Student: This site on a DUF1934 domain-containing protein from Butyrivibrio mixes methionines and aromatic rings with charged side chains. How does a binder cover the oily parts while accommodating the charges?

Target sequence: MEKKANITVIGIHDRGESSPDTIESKGTCTWDVTDDGTNVIKGDEAKDESGEMVTTSFRITPTRIKMVRKGSFASVMVFEKGVDHVSTYNTPYGAMDMKVKTDILEVTEEKDHLCAHVKYVLEMDGQVTSNSDIKIDIESI

Starting 82-residue minibinder: GKVEILYYVLAPDQRSLEKNFKEAKKLEEEAKKEGYEAGIVIFMVKGKFAIVLYLVPPEAKTEEEIKEAAEEAKEEVREEVQ

Here is the predicted structure of the unmutated complex.
């Protein structure tokens, strides 16, 4: 049964030249669990840094997270420890190849609480852009 | 003719790219209102997102010549940041 939840995403992004940036995002979402045990998280509409509407959704299992961002700047990221995933980062002026290299993926599943912790390296068109650490916290309302 | 670079910025991540794209888009619209043919190109250089606003040379008429302006803008910025 689909339920409402609060979602908090905290990202720490290290680009090697300065103090890491910490970015926190809070909102509401829906949380559903499929027959095969996949957590489906659909975030409410929000505005990105350019002021355009964006939606973010997640499909989360203990070993794999798929994050889909829809909007003017659109991407699909798949996190899976030890597996490099390639996708596309779409912008209003073209697309770039995106590669995600996941170092850590940890998921804690409880009835009313879902937490995920991911550490990864992001490459864009073959160039490393950041080392990132994200925590996703989903709490049913 | 030569492409003219009006503005560029190196954005270190996707969030910064989105924020800086807003300003670049605003400047592009202003240039177009003044009668210029302007474009934006986004590409990677030195691990960062380059956002480049450029003017198309007035003698560039075909789609291919206009595409070449975008590539020339990329090359010019790559040389500048070397």
């Amino acid at each position: 049964m689909e339920k409402k939840a609060n979602i908090t995403v905290i990202g720490i992004h290290d680009r090697g030249e300065s103090s890491p940036d910490t970015i926190e995002s809070k909102g509401t979402c829906t949380w559903d669990v499929t027959d095969d045990g996949t957590n489906v998280i659909k975030g409410d509409e929000a505005k990105d840094e350019s002021g355009e509407m964006v939606t973010t959704s997640f499909r989360i299992t203990p070993t794999r997270i798929k994050m889909v961002r829809k909007g003017s700047f659109a991407s699909v990221m798949v996190f899976e420890k030890g597996v490099d995933h390639v996708s596309t980062y779409n912008t209003p002026y073209g697309a770039m190849d995106m590669k995600v290299k996941t170092d850590i993926l940890e998921v804690t599943e409880e009835k009313d609480h879902l937490c995920a912790h991911v550490k990864y390296v992001l490459e864009m068109d073959g160039q490393v852009t950041s080392n990132s650490d994200i925590k996703i916290d989903i709490e049913s309302i | 003719g030569k492409v003219e670079i009006l503005y560029y910025v190196l954005a270190p991540d996707q969030r910064s790219l989105e924020k800086n794209f807003k300003e670049a888009k605003k400047l592009e619209e202003e240039a177009k209102k003044e009668g210029y043919e302007a474009g934006i190109v986004i590409f990677m250089v030195k691990g960062k997102f380059a956002i480049v606003l450029y003017l198309v040379p007035p003698e560039a008429k075909t789609e291919e010549e206009i595409k070449e302006a975008a590539e020339e803008a990329k090359e010019e910025v790559r040389e500048e940041v070397q």

Tutor: We can compare substitutions, each variant being built on the incumbent, the best design so far. All structures and outcomes here are computed, with each change judged by how a predicted interface scores rather than by experiment.

Student: What does K22F+K46H do to the binder?

Tutor: It scores about level with the start, which stays the incumbent. On the first helix, F22 extends lysine's contact with target S50 to D48 and E49, without evident benefit. Loop residue 46 keeps its backbone hydrogen bond to target Q127.

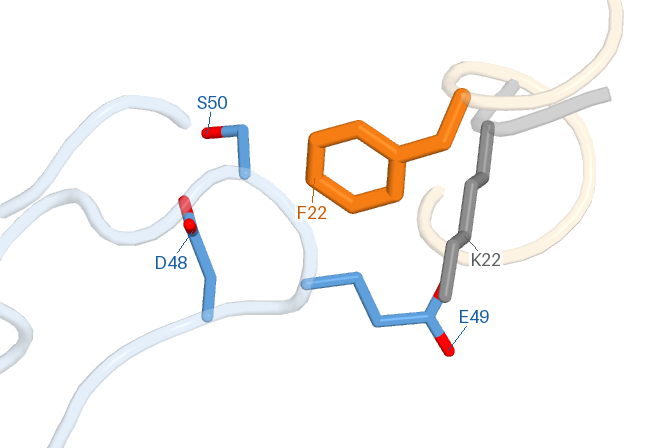
K22F beside target D48, E49 and S50, with the old side chain gray, the new one orange and target residues blue. The close-ups each come from a single predicted structure, whose polar contacts are dashed; some don't hold up in repeat predictions, and the text doesn't count them.

Student: And P12Q?

Tutor: The ranking hardly moves, so it is not adopted. This loop position trades packing against target R15 for a hydrogen bond to target E17, apparently an even exchange.

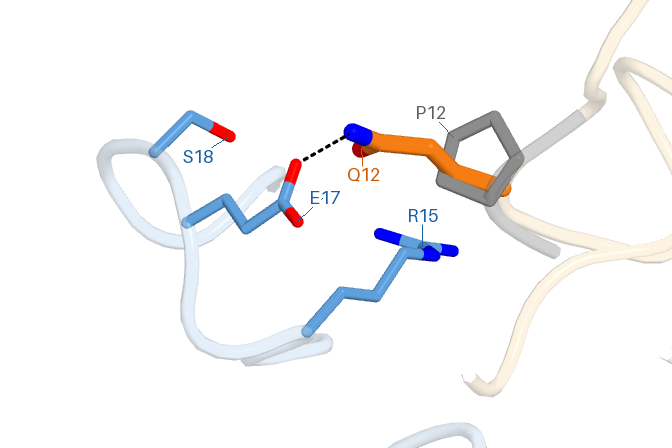
P12Q with target R15, E17 and S18.

Student: What about E18W+I40F?

Tutor: That is expected to be a weaker binder. On the first helix, tryptophan gives up glutamate's salt bridge to target R69 and lies against E52, S72 and F73. Strand residue 40 still touches target Y93, but binder E28 loses its hydrogen bond to that tyrosine. Either larger ring could be disturbing the fit.

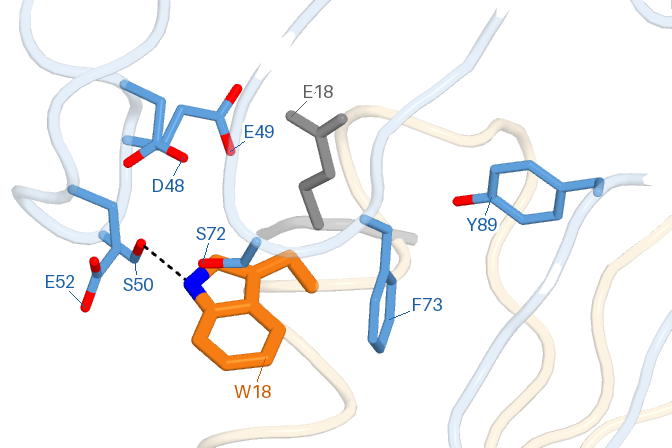
E18W with target E52, S72 and F73.

Student: How does E18Q+I42V compare?

Tutor: It roughly ties, leaving the incumbent in place. Q18 loses the salt bridge but escapes the like charge of target D48 and hydrogen-bonds to the backbone of E49, which may compensate. On the second strand, the shorter V42 only grazes target Y93 and M96.

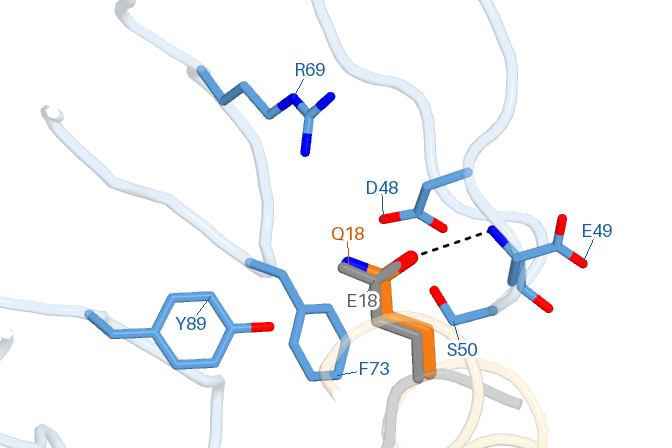
E18Q with target D48, E49 and R69.

Student: What happens with Q14M+G47N?

Tutor: It is predicted to bind more tightly and becomes the incumbent. Helix residue Q14 rests only on target Y89, whereas methionine also reaches M77, M98, L122 and M124. A flexible, nonpolar chain suits that oily cluster. Loop residue 47 keeps its backbone hydrogen bond to target Q127, so M14 is the likelier cause, though the pair is not separated.

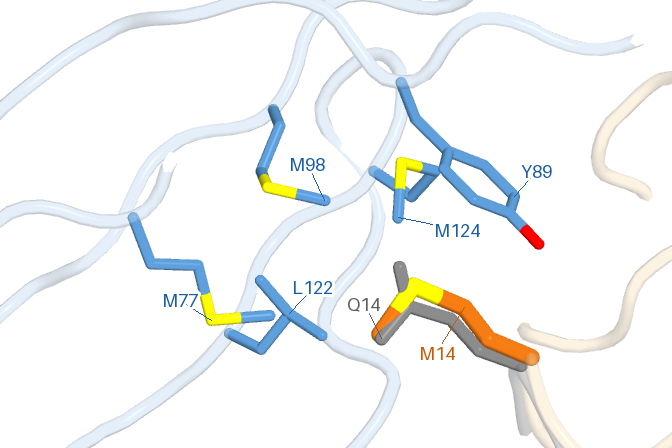
Q14M with target M77, Y89, M98, L122 and M124.

Student: And E18D+F49H?

Tutor: It ranks far worse, and no reliable bound arrangement emerges. In the incumbent, E18 pairs with target R69 and hydrogen-bonds to Y89, while F49, on the third strand, covers target Y89, M96 and M124. Aspartate may be too short and histidine too polar for those roles.

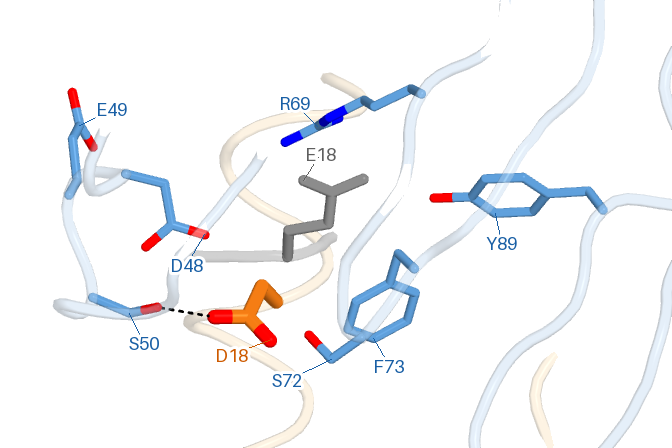
E18D with target R69, F73 and Y89.

Student: What does E68K do?

Tutor: It scores much the same and is left behind. Neither side chain at this second-helix position makes lasting contact with the target.

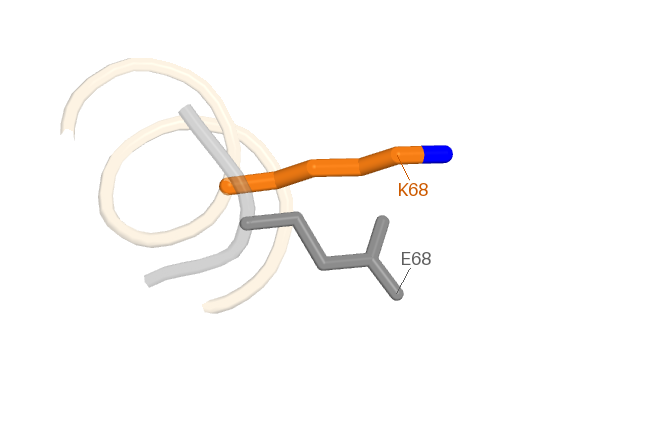
E68K, with no target residue near enough to draw.

Student: And R15A in the binder?

Tutor: Predicted binding is essentially unchanged, so arginine stays. Alanine gives up salt bridges to target D21 and E49 and packing on I23. Those charge pairs may add little because water competes for them.

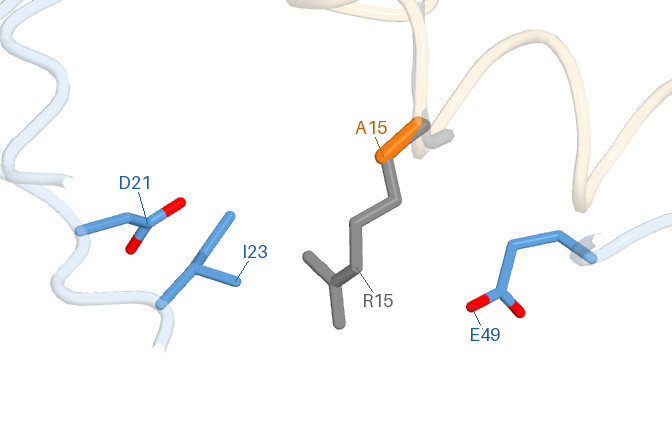
R15A with target D21, I23 and E49.

Student: How about E18P+K19R?

Tutor: It is inferior by the score. P18 still touches target F73 but loses the bonds to R69 and Y89, and proline can strain a helix. Its neighbor R19 turns a glancing contact with target E49 into a salt bridge, yet binder M14 and F49 both lose some nonpolar packing.

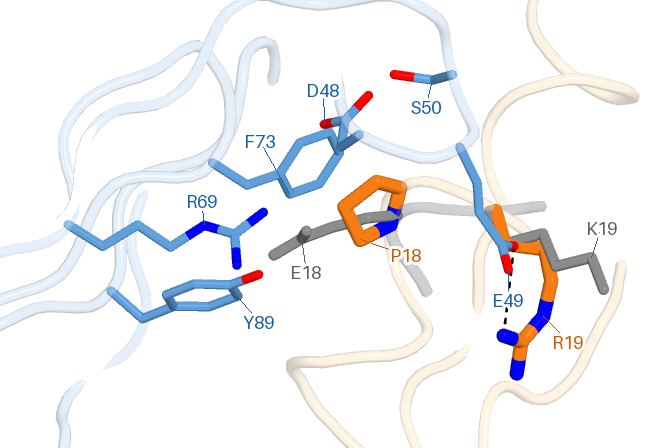
E18P+K19R with target E49, R69, F73 and Y89.

Student: What of E28D+F49H?

Tutor: This variant scores below the incumbent. The shorter D28, on the first helix, loses the hydrogen bond to target Y93. H49 keeps target M96 and M124 but loses Y89. Both variants carrying histidine here decline, suggesting a preference for a nonpolar ring, though each has a second substitution.

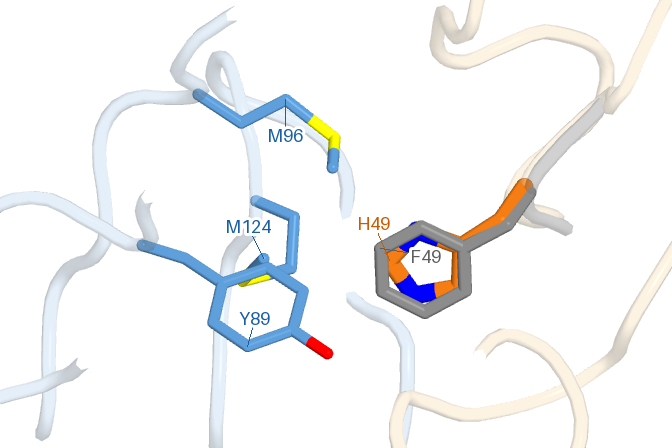
F49H with target Y89, M96 and M124.

Student: And E18K+M44R?

Tutor: It is expected to be a much weaker binder, with no dependable placement on the target. Lysine would put a positive charge near target R69. Arginine would bring another to the second strand, where M44 lies against target M96, M124, Q127 and T129. Either could be responsible.

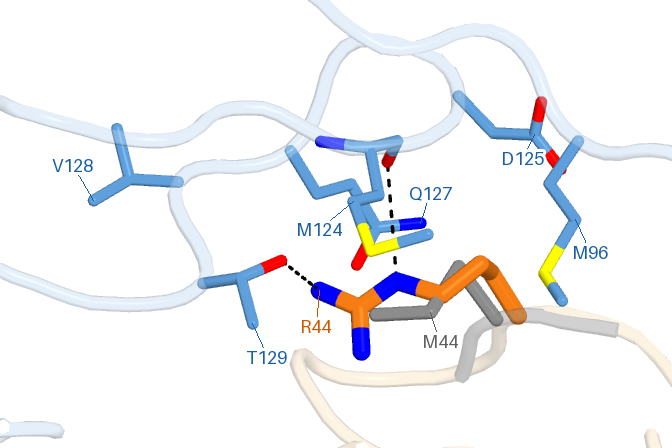
M44R with target M96, M124, Q127 and T129.

Student: What does A38P change?

Tutor: Little by the score, and it is not kept. This second-strand position has no persistent target contact as alanine or proline.

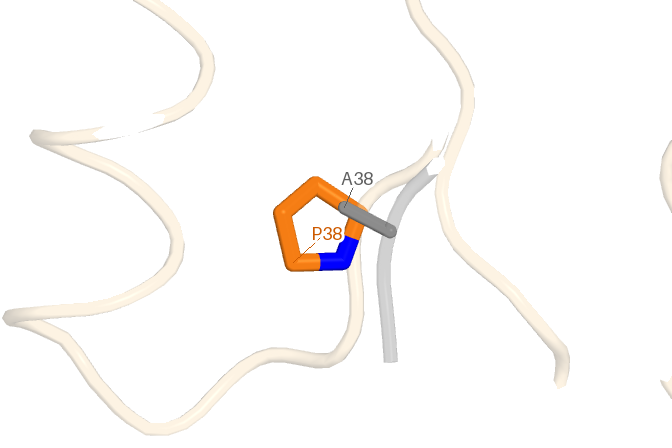
A38P, with no target residue within drawing range.

Student: How does K22V+Y36K fare?

Tutor: It ranks better, and both substitutions carry forward. K22 only brushes target S50 in the incumbent, while compact V22 settles against E49 and S50, and binder K19 now packs on E49 too. Loop position 36 stays out of contact. A snugger fit is plausible, but F22 also adds contacts without an evident gain, and an indirect effect of K36 remains possible.

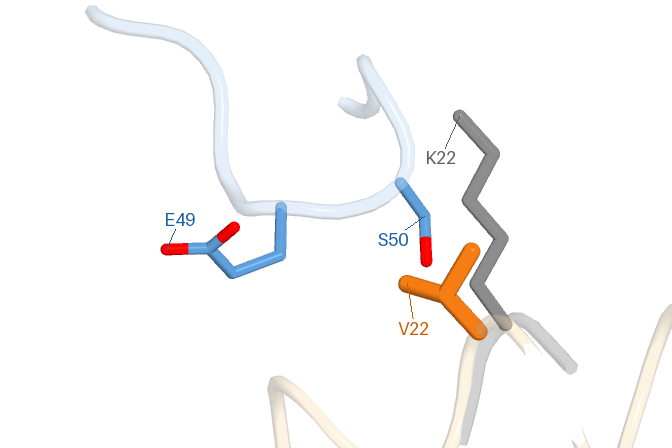
K22V with target E49 and S50.

Student: What about M14V+K19R?

Tutor: The prediction is that it binds more weakly. Valine retains target Y89 but no longer reaches M98, L122 or M124, while R19 forms a salt bridge with target E49. Lost nonpolar burial is a reasonable explanation, although R19 appears in two declining variants and may contribute.

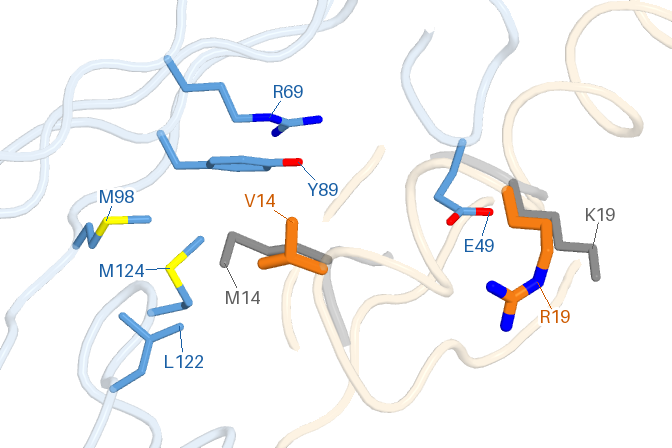
M14V+K19R with target E49, Y89, M98, L122 and M124.

Student: And E28L?

Tutor: It is superior by the score and takes over as incumbent. Leucine gives up the hydrogen bond to target Y93 and scarcely touches it, but binder I42 gains a backbone-to-backbone hydrogen bond with Y93. Perhaps a nonpolar neighbor lets that target loop settle against the binder's strand. D28, which also loses the side-chain bond but stays charged, shows no such gain.

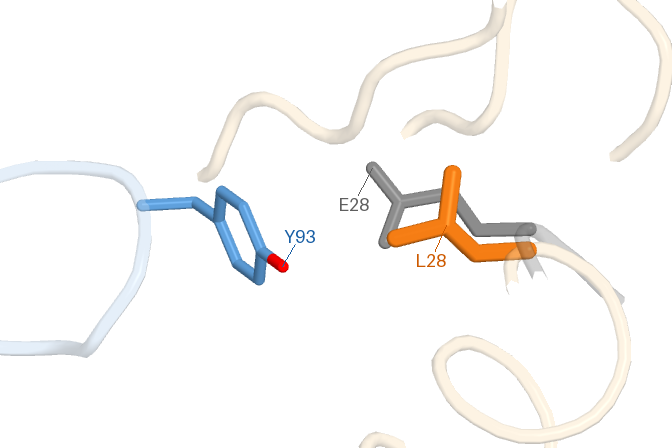
E28L with target Y93.

Student: What does I40E+N47Y do?

Tutor: It scores far below the incumbent. E40 still meets target Y93, but sets a charge against the ring. Y47 loses the backbone hydrogen bond to target Q127 and only skims it and V128. Binder M14 also loses target M77 and M124, suggesting that the disturbance spreads.

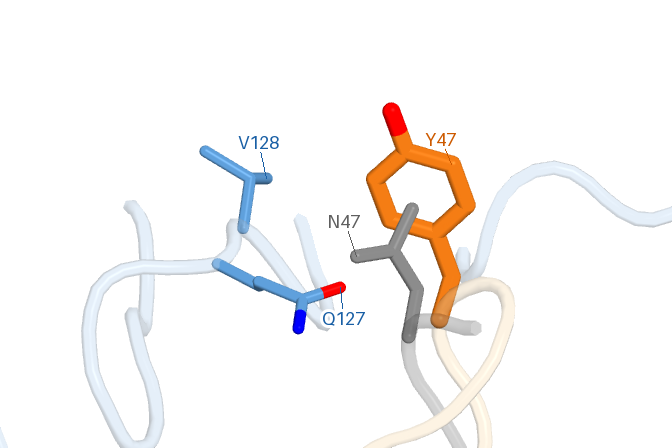
N47Y with target Q127 and V128.

Student: And N47E+F49N?

Tutor: That is predicted to bind much more weakly. E47 preserves the backbone bond to target Q127, whereas small, polar N49 loses Y89 and hardly reaches M96 and M124. Uncovering that nonpolar patch is the likelier cost, consistent with the histidine variants.

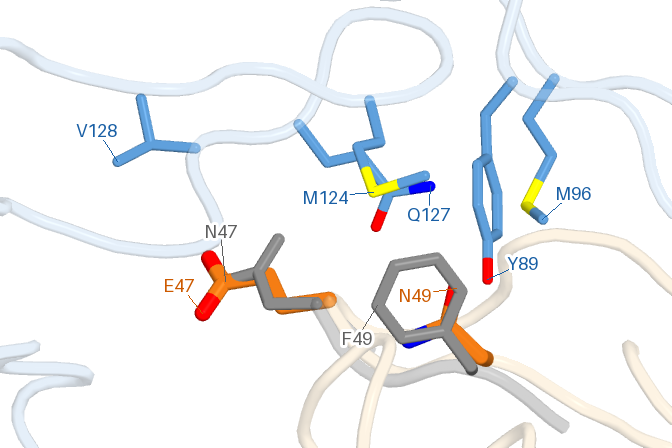
N47E+F49N with target Y89, M96, M124 and Q127.

Student: How about R15Q+I42V?

Tutor: It ranks far worse. Q15 packs on target I23 as arginine does. V42 shifts to target M96, losing T91 and Y93, including the backbone bond. Since R15A and I42V are each tolerated in earlier backgrounds, position 42 may matter more once that bond exists, but the contacts do not settle it.

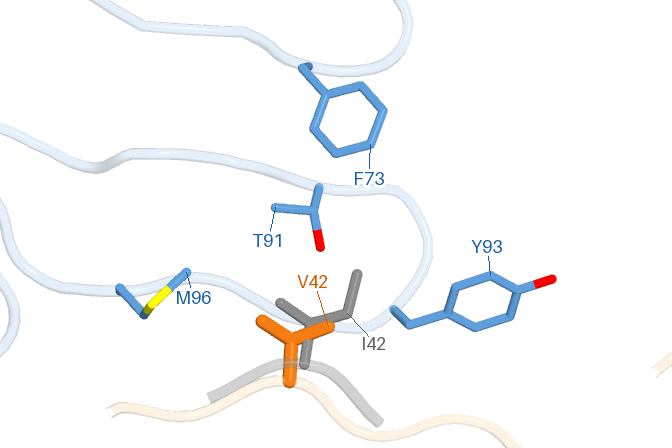
I42V with target T91, Y93 and M96.

Student: Which design comes out best overall?

Tutor: The one with Q14M+K22V+E28L+Y36K+G47N, which ranks far better than the start and has a confidently predicted interface.

Final sequence: GKVEILYYVLAPDMRSLEKNFVEAKKLLEEAKKEGKEAGIVIFMVKNKFAIVLYLVPPEAKTEEEIKEAAEEAKEEVREEVQ

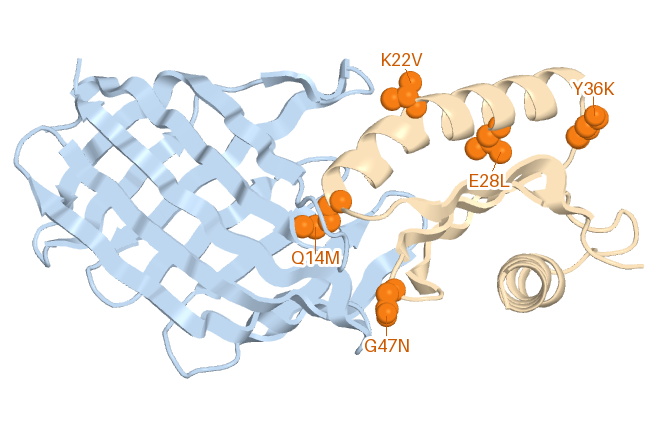
The final complex, with the target pale blue, the binder pale orange and side chains that differ from the start as orange spheres.

Student: So what does this target want from a binder?

Tutor: The predictions favor nonpolar coverage: a long, flexible chain at binder 14 for target M77, Y89, L122 and M124, with phenylalanine at 49 and methionine at 44 over M96 and M124. Binder L17 and F21 cover target F73, though neither is varied. Around target Y93, they favor isoleucines at 40 and 42 and leucine at 28, the only gain traced to a single substitution.

At the polar edge, they favor glutamate at binder 18, with glutamine apparently tolerated, valine at 22, and a loop that keeps its backbone bond to target Q127. Salt bridges from binder 15 and 19 bring no evident gain. Allowing for the paired substitutions, they argue against shortening 14 or 42, putting charge or polarity at 40, 44 or 49, and placing tyrosine at 47 or tryptophan, proline, aspartate or lysine at 18.